# Editing a nanobody against a STAS-like domain

The target is a STAS-like domain-containing protein from Comamonadaceae: MMSLTQLSLHQLALGPSGQGSALGSRARAVGLRRQVEAALEEGSKVVLDFDGVQATQSFVDELIGVVVLERGPDVLRQVSFKRCSTDMKAIVSFVVSDRAKQHLASLA

The starting binder is a nanobody: QVQLQESGGGLVQAGGSLRLSCAASGTGLFTLDFGWYRQAPGKEREFVAAIRFSGSTAYADSVKGRFTISRDNAKNTVYLQMNSLKPEDTAVYYCAVEAYLFSVSRYYKYWGQGTQVTVSS

Structure prediction before any mutation:
């Protein structure tokens, strides 16, 4: 039986000044990515919950794009993307598809 | 929605060869696995071969060494090369694809309509 790990991204609030910093956003994405990677190593399914989230393409790429590039698109069997806005669905689809193609090309 | 287009079935003499093809298409789609299954009259559908996006393959024991599955990821197409065919290989062959649809974040398995392979002695 495969366990489920849910990562809620809705806590991606701007910093105290109302601004997200590039380093802060990147560090948060890296931290969340480590949790995704740990869950995948354990054979868990991962739910990325985008409720209330408007993340950049670069944040999505660091969070999951890197994982797809490194491990290949088969990892998508263990990952779900919930409560994405229309814009977030488009960003996720682009990032994941692009990195999946790059993974294939690297195997040549 | 995923659309599957199968081809390549037909009548062939024992010892002969056939190549089946199945192309998957759709928008917002990512194909993960292709598989071939077959169903002879009066029998349950049985696994024949599968291939992952990575190229990893699996085969039923009854076809190992005779059948080869391959895929062209750029065309989202799977092939089944069937050599040394036997009358026991006579069946309707079905393509199956397991795909991730990003718009709804879900896996779906889709089946082709099937193509008849008949092996005469």
């Amino acid at each position: 039986m495969m366990s489920l790990t849910q990562l809620s991204l809705h806590q991606l609030a701007l910093g105290p000044s109302g601004q997200g910093s590039a380093l802060g956003s990147r560090a948060r994405a890296v931290g969340l990515r480590r949790q995704v990677e740990a869950a995948l190593e354990e054979g868990s399914k991962v739910v990325l919950d985008f409720d209330g989230v408007q993340a950049t393409q670069s944040f999505v790429d660091e969070l999951i794009g890197v994982v797809v590039l490194e491990r290949g698109p088969d990892v998508l069997r263990q990952v779900s993307f919930k409560r994405c806005s229309t814009d977030m669905k488009a960003i996720v689809s682009f990032v994941v598809s692009d990195r999946a193609k790059q993974h294939l090309a690297s195997l040549a | 929605q995923v659309q599957l287009q199968e081809s390549g079935g037909g009548l062939v003499q024992a010892g002969g060869s056939l190549r089946l093809s199945c192309a998957a298409s759709g928008t917002g789609l990512f194909t993960l696995d292709f598989g071939w299954y077959r169903q002879a009259p009066g029998k349950e559908r049985e696994f024949v071969a599968a291939i992952r996006f990575s190229g990893s393959t699996a085969y039923a024991d009854s076809v190992k060494g005779r059948f080869t599955i391959s895929r062209d990821n750029a065309k989202n197409t799977v092939y089944l090369q069937m050599n040394s065919l036997k009358p026991e290989d006579t069946a309707v062959y079905y393509c199956a694809v397991e795909a991730y649809l990003f718009s709804v974040s879900r896996y779906y398995k889709y089946w082709g309509q099937g193509t008849q392979v008949t092996v005469s002695s």

The site combines a helical face (including target P73, D74, L76, R77, V92, S93, V96, A100 and L104) with a strand running from V79 to K82. Numbering is sequential along each chain, so it differs from standard antibody schemes. All structures and binding effects here are computed, not measured. Each round edits the binder, starting from the best design so far, called the parent.

## CDR3 and CDR2 at the strand and helices

Is binding gained or reduced with S105L? It is predicted to be greatly reduced. In CDR3, S105 lies against target F81 and hydrogen-bonds to its backbone, whereas the variant has no reliable binding pose. Leucine lacks the hydroxyl and is bulkier, so it probably fits poorly beside the strand's polar backbone.

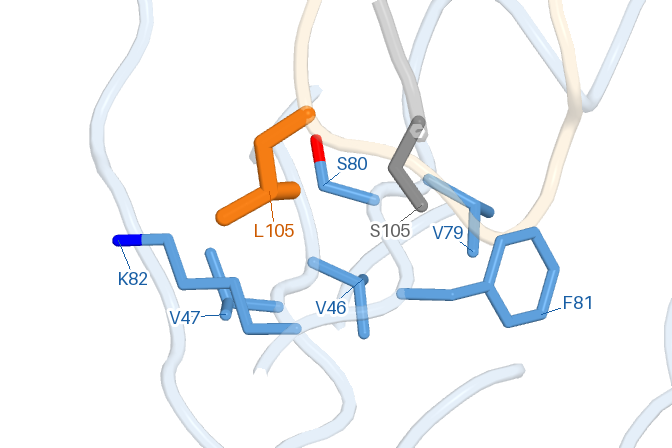
S105L laid onto the parent's pose near target V79 to K82, with the old side chain gray, the new one orange and target residues blue. These views use one predicted model apiece and draw its polar contacts as dashes; some don't hold up in repeat predictions, and the text doesn't count them.

Should F102I/S103V go into affinity maturation? No; predicted binding falls sharply. In CDR3, F102 rests on target S93 and V96, while S103 only grazes K89. The variant cannot be placed with confidence. Losing the broad ring may matter, as may putting adjacent branched residues in a loop, but the pair does not separate these effects.

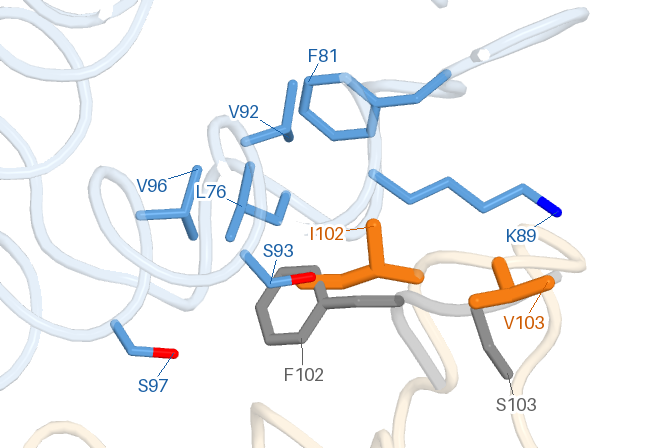
F102I/S103V near target F81, K89, V92, S93 and V96.

Does F53Y/S54T/S103P/S105H damage binding? It does; modelled binding suffers, and the pose becomes uncertain. In the parent, F53 of CDR2 meets target P73 and L104, S54 has no lasting contact, and S103 brushes K89. Histidine replaces the serine that bonds to target F81, and proline constrains CDR3, but no single edit can be blamed.

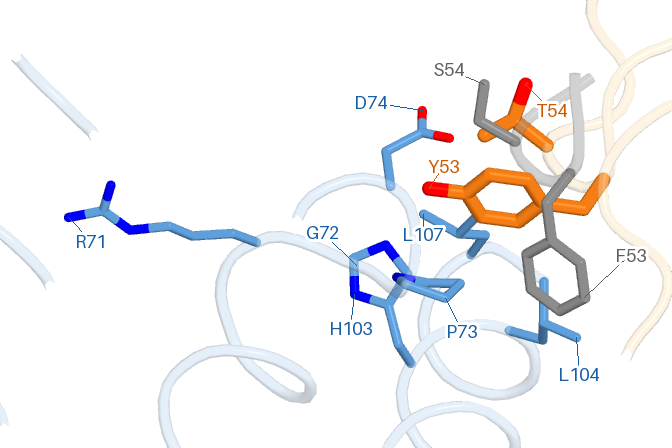
F53Y/S54T near target P73, D74, H103, L104 and L107.

## CDR1 and CDR2 on the helical face

Is binding gained or reduced with T31V/F53Y? Gained, in the prediction, and this design becomes the parent. Y53 keeps the ring's contacts with target P73 and L104 and adds A100. Position 31, in CDR1, has no steady contact as either threonine or valine. The added contact is a tempting explanation, but this round cannot divide the credit.

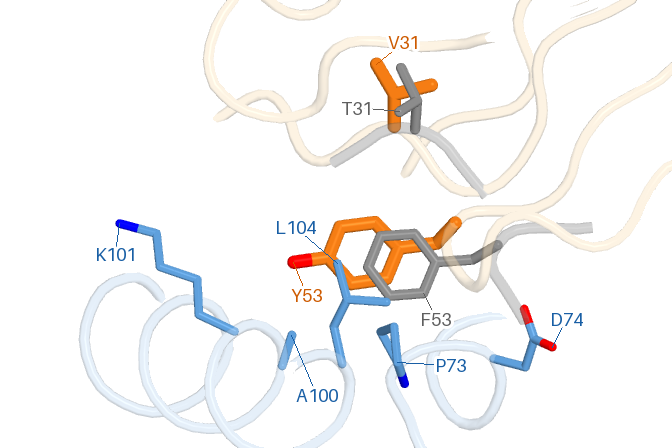
T31V/F53Y near target P73, A100, K101 and L104.

Should F30Q be carried forward? No; it is predicted to undermine binding severely. F30 of CDR1 nestles among target P73, L76, S97 and A100, a mostly nonpolar patch. With glutamine, no dependable pose emerges. A flexible polar amide is probably a poor substitute for a ring that covers this surface.

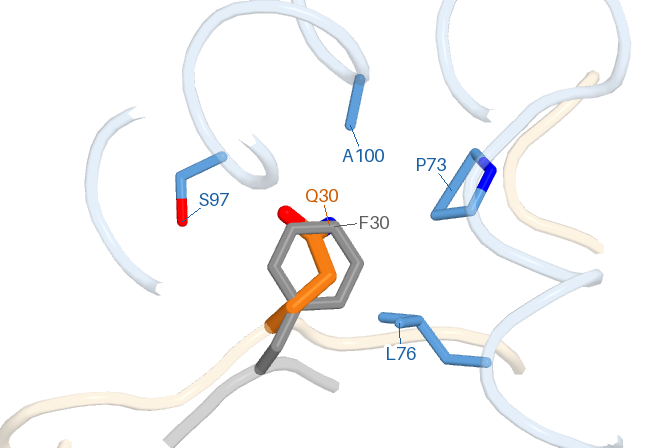
F30Q near target P73, L76, S97 and A100.

Does S54T harm binding? It does; computed binding suffers badly. S54 only skims target L104 and L107, yet the threonine variant has no convincing pose. Such light contacts do not explain so large a loss, though the extra methyl group might crowd the CDR2 turn.

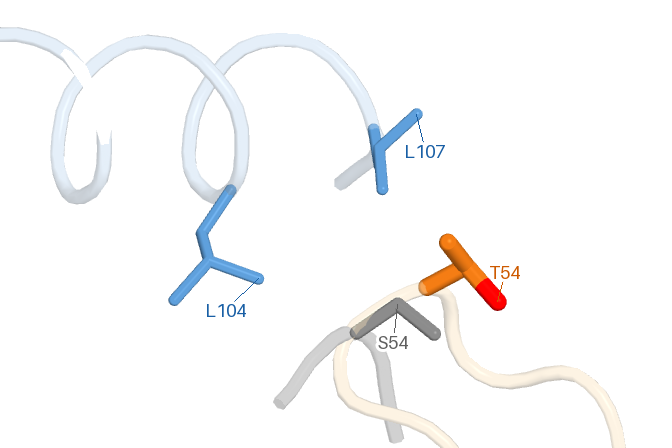
S54T near target L104 and L107.

Does Y53V strengthen or weaken binding? It is expected to weaken it greatly. Tyrosine spans target P73, A100 and L104, while valine reaches only L104. Binder Y100, in CDR3, also loses its hydrogen bond to the target F81 backbone. Valine is hydrophobic but apparently too short to bridge the patch as a ring does.

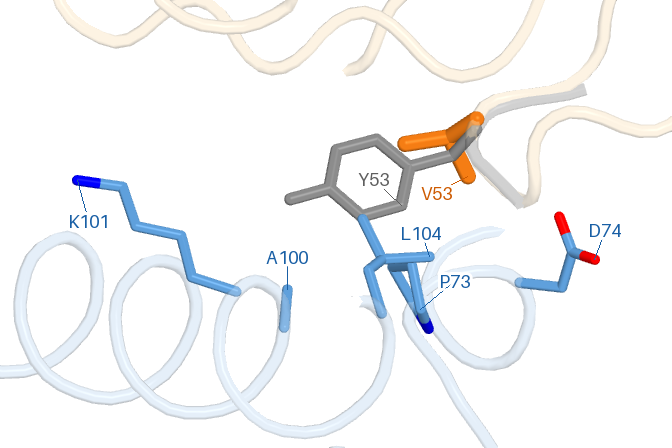
Y53V near target P73, A100, K101 and L104.

## The charged patch and its flanking rings

Should F30D/D33M/S105A/Y107N go into affinity maturation? No; predicted binding drops steeply, with no trustworthy pose. F30D puts a charge where a ring meets target P73 and L76. D33M removes a CDR1 salt bridge to target R77, S105A removes the hydroxyl beside F81, and Y107N replaces a CDR3 ring that leans on and hydrogen-bonds to R77. Several of these could contribute.

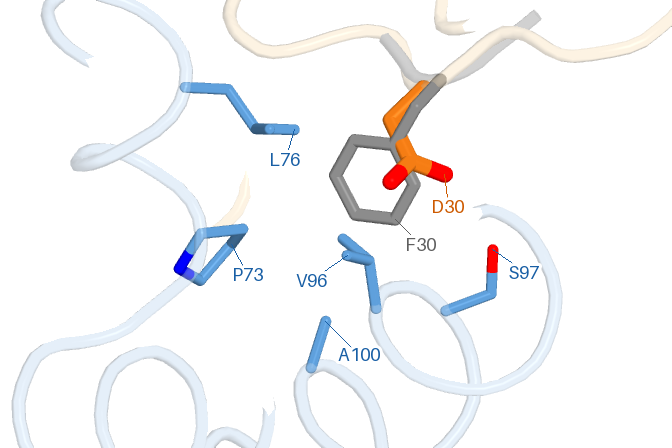
F30D laid onto the parent's pose near target P73, L76, V96, S97 and A100.

Is binding damaged by D33I/Y53F? It is, according to the model. D33 pairs with target R77 but also sits near the like-charged D74; isoleucine has neither interaction and merely brushes R77. F53 keeps target P73 and A100 but trades L104 for K101, and binder L32 shifts from target R77 to D74. This round alone cannot say which edit is costly.

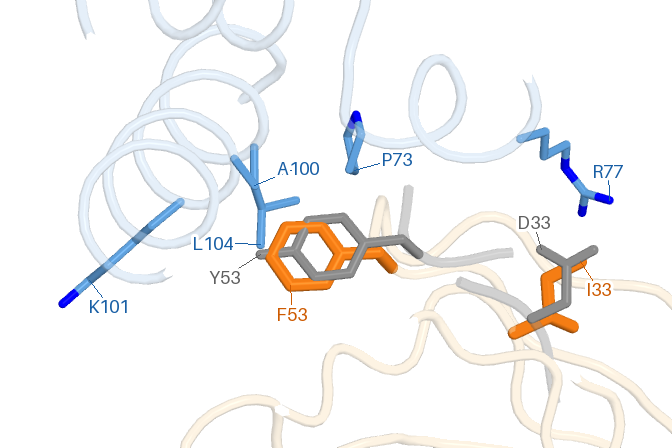
D33I/Y53F near target P73, R77, A100, K101 and L104.

Is binding gained or reduced with D33R/Y100R/F102L/Y107F? Much reduced, in the prediction, and the complex is no longer well defined. In the parent, Y100 covers target L76, S80 and F81 and bonds to the F81 backbone, while F102 meets L76, F81, V92, S93 and V96. Both rings go, along with the D33 salt bridge and Y107 hydrogen bond to target R77. Lost aromatic packing is a plausible cause among several.

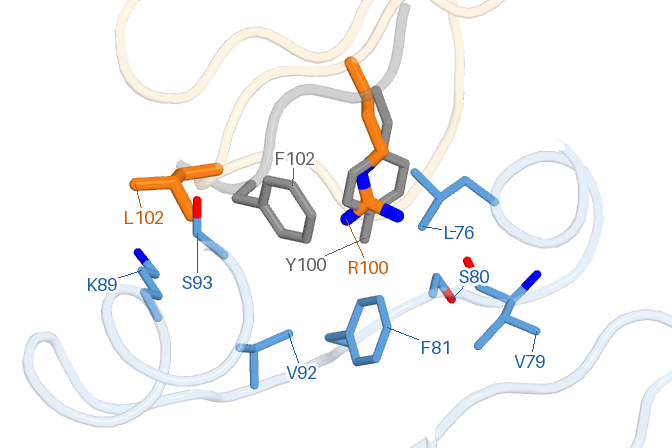
Y100R/F102L laid onto the parent's pose near target L76, S80, F81, V92 and S93.

Should D33A/K109P be kept? No; the pair looks very harmful to predicted binding and leaves the pose unresolved. Alanine cannot form D33's salt bridge with target R77. K109 has no steady target contact, but proline there could distort the base of CDR3, so the loss cannot be assigned to the missing charge pair.

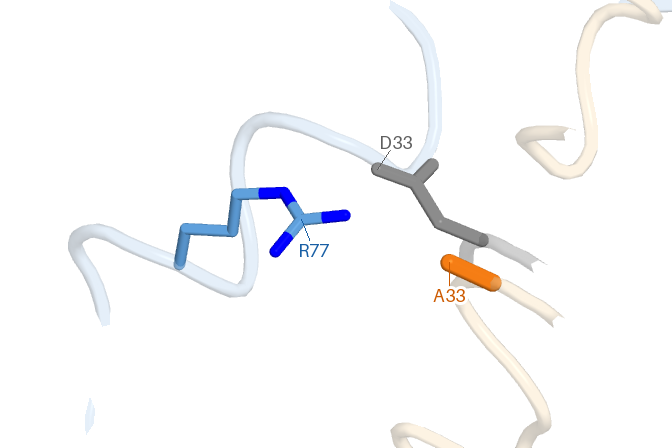
D33A near target R77.

Does F30I/E98Q damage binding? It does; modelled binding suffers heavily, and no credible pose remains. Isoleucine offers less surface than F30 to target P73, L76, S97 and A100. Glutamine keeps the length of E98, in CDR3, but lacks the charge for its salt bridge to target R77. Either change could be responsible.

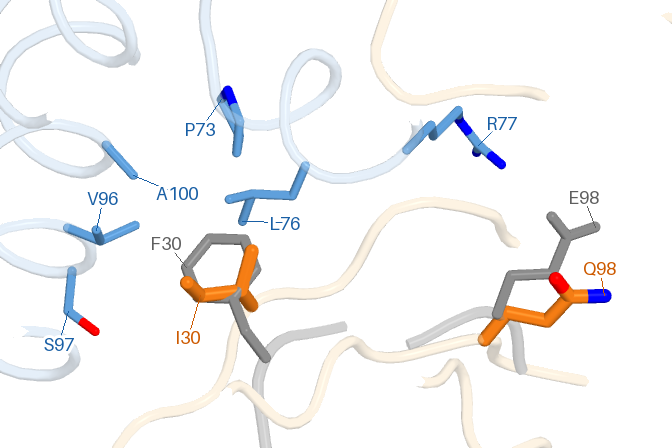
F30I/E98Q near target P73, L76, R77, S97 and A100.

Is binding gained or reduced with Y53F alone? Neither; predicted binding is about the same, and the parent keeps Y53. Both rings contact target P73, A100 and L104, so the hydroxyl seems dispensable. This suggests that T31V supplied the earlier gain, for reasons the contacts do not show, and that D33I caused the loss in D33I/Y53F.

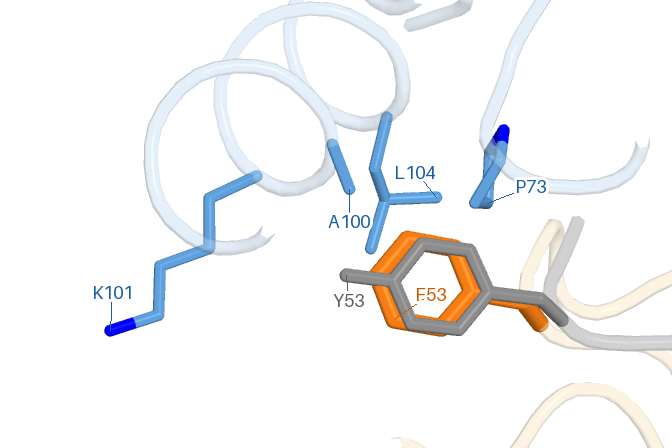
Y53F near target P73, A100, K101 and L104.

Should D33K/S54A go into affinity maturation? Yes; it is predicted to boost binding, and the variant becomes the parent. K33 gives up the salt bridge and only grazes target R77, but it also removes a negative charge near target D74. A54 stays small, lightly touching target H103 as well as L104 and L107. Neither edit is isolated, but the position 33 salt bridge is evidently not essential.

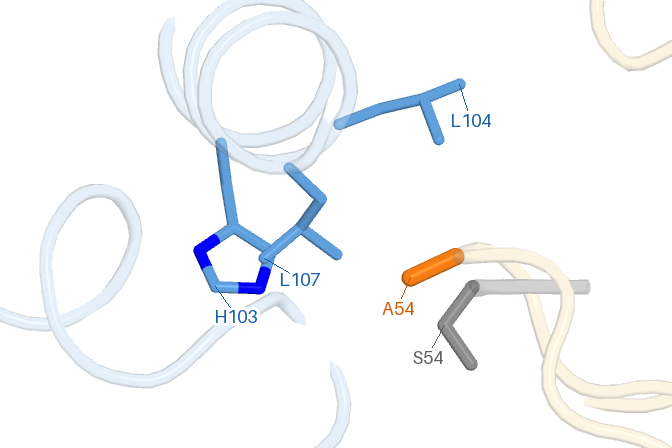
S54A near target H103, L104 and L107.

## The CDR3 loop and its neighbors

Does Y100T hurt binding? It does; expected binding falls a long way, and the model cannot settle on a pose. Y100 lies across target L76, S80 and F81 and hydrogen-bonds to the F81 backbone. Threonine also has a hydroxyl, but probably cannot reach the strand or replace the ring's packing.

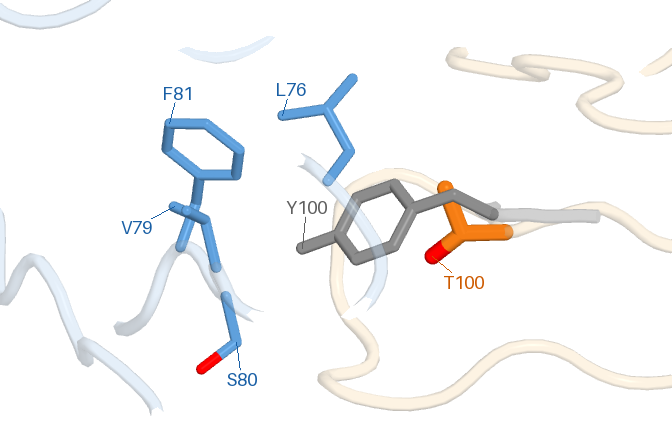
Y100T near target L76, V79, S80 and F81.

Is binding gained or reduced with Y107A? Gained, by prediction, giving a new parent. Tyrosine's packing and hydrogen bond with target R77 disappear, and alanine makes no steady contact. However, binder E98 now lies against R77, the S105 backbone bonds to target S80, and binder R52 no longer sits near the like-charged R77. Y100 leaves target S80 and switches its backbone partner from F81 to V79. Removing the ring may let these neighbors settle more favorably.

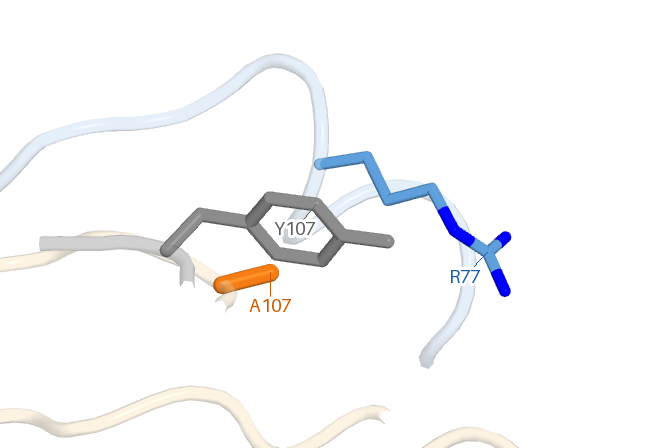
Y107A near target R77.

Should K33W/E98D be carried forward? No; it seems to weaken predicted binding. Despite its size, W33 only brushes target D74 and R77, much as K33 brushes R77. D98 retains the salt bridge to R77 but loses glutamate's packing against it. The shorter acid, the bulky ring or both may be at fault.

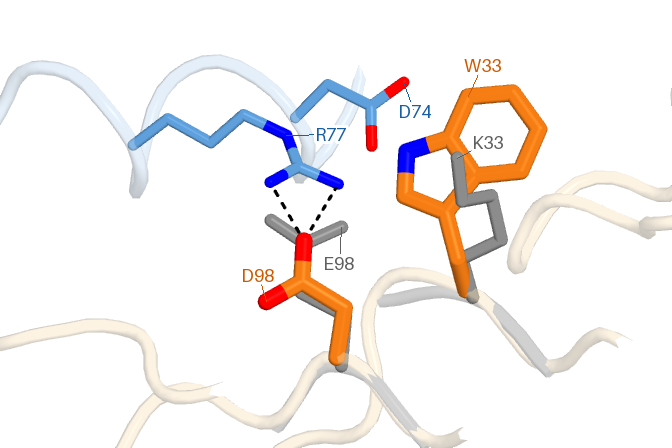
K33W/E98D near target D74 and R77.

Does G28L/F34M/A58S/L101D damage binding? It doesn't; predicted binding improves, and all four edits are kept. None of these positions, spread over the three CDRs, steadily touches the target before or after. Instead, binder L29 gains contact with target F81, V92 and S93. Elsewhere, binder F30 loses target S97, binder Y100 loses L76, and binder R52 loses its salt bridge to D74. Loop reshaping that brings L29 onto the target may explain the gain, though no one edit earns the credit.

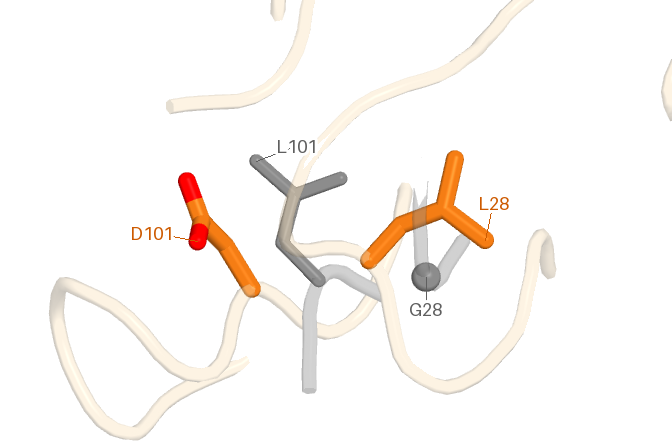
G28L/L101D, with no target residue close enough to be drawn.

## The whole interface

The best design comes from this last round and carries G28L/T31V/D33K/F34M/F53Y/S54A/A58S/L101D/Y107A. It has a confidently modelled interface and is predicted to bind far better than the start: QVQLQESGGGLVQAGGSLRLSCAASGTLLFVLKMGWYRQAPGKEREFVAAIRYAGSTSYADSVKGRFTISRDNAKNTVYLQMNSLKPEDTAVYYCAVEAYDFSVSRAYKYWGQGTQVTVSS

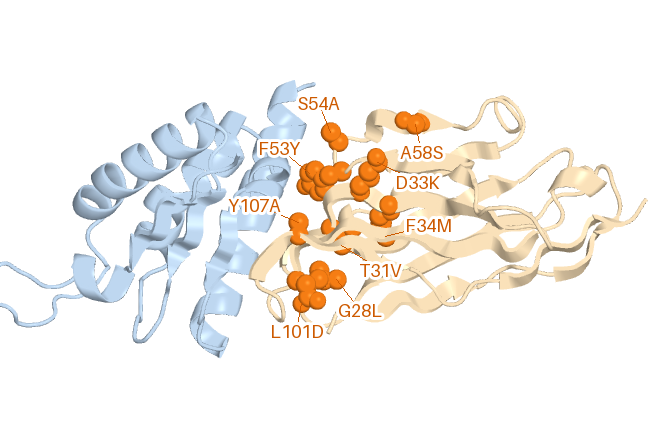
The final complex, with the target pale blue, the binder pale orange and side chains that differ from the start as orange spheres.

The predictions favor broad nonpolar coverage of the target's helices. In the final model, binder F30 covers target P73, L76, V96 and A100, and L32 meets P73, L76 and R77. Binder L29 lies on target F81, V92, S93 and V96, with F102 against K89 and V92. Position 53 needs a ring across target P73, A100 and L104, and phenylalanine does about as well as tyrosine.

Along the target's strand, the predictions favor tyrosine at binder position 100 and serine at 105, both hydrogen-bonding to the F81 backbone. Target R77 pairs with binder E98 and appears better served by alanine than tyrosine at 107; in the final model, that alanine also rests against it. Lysine at 33 and alanine at 54 are favored as a pair.

The models argue against a polar replacement for binder F30, a short side chain at 53 or 100, threonine at 54, leucine at 105 and probably isoleucine at 33. They also show that a direct contact is not always worth keeping, and that residues which never touch the target may help to position those that do.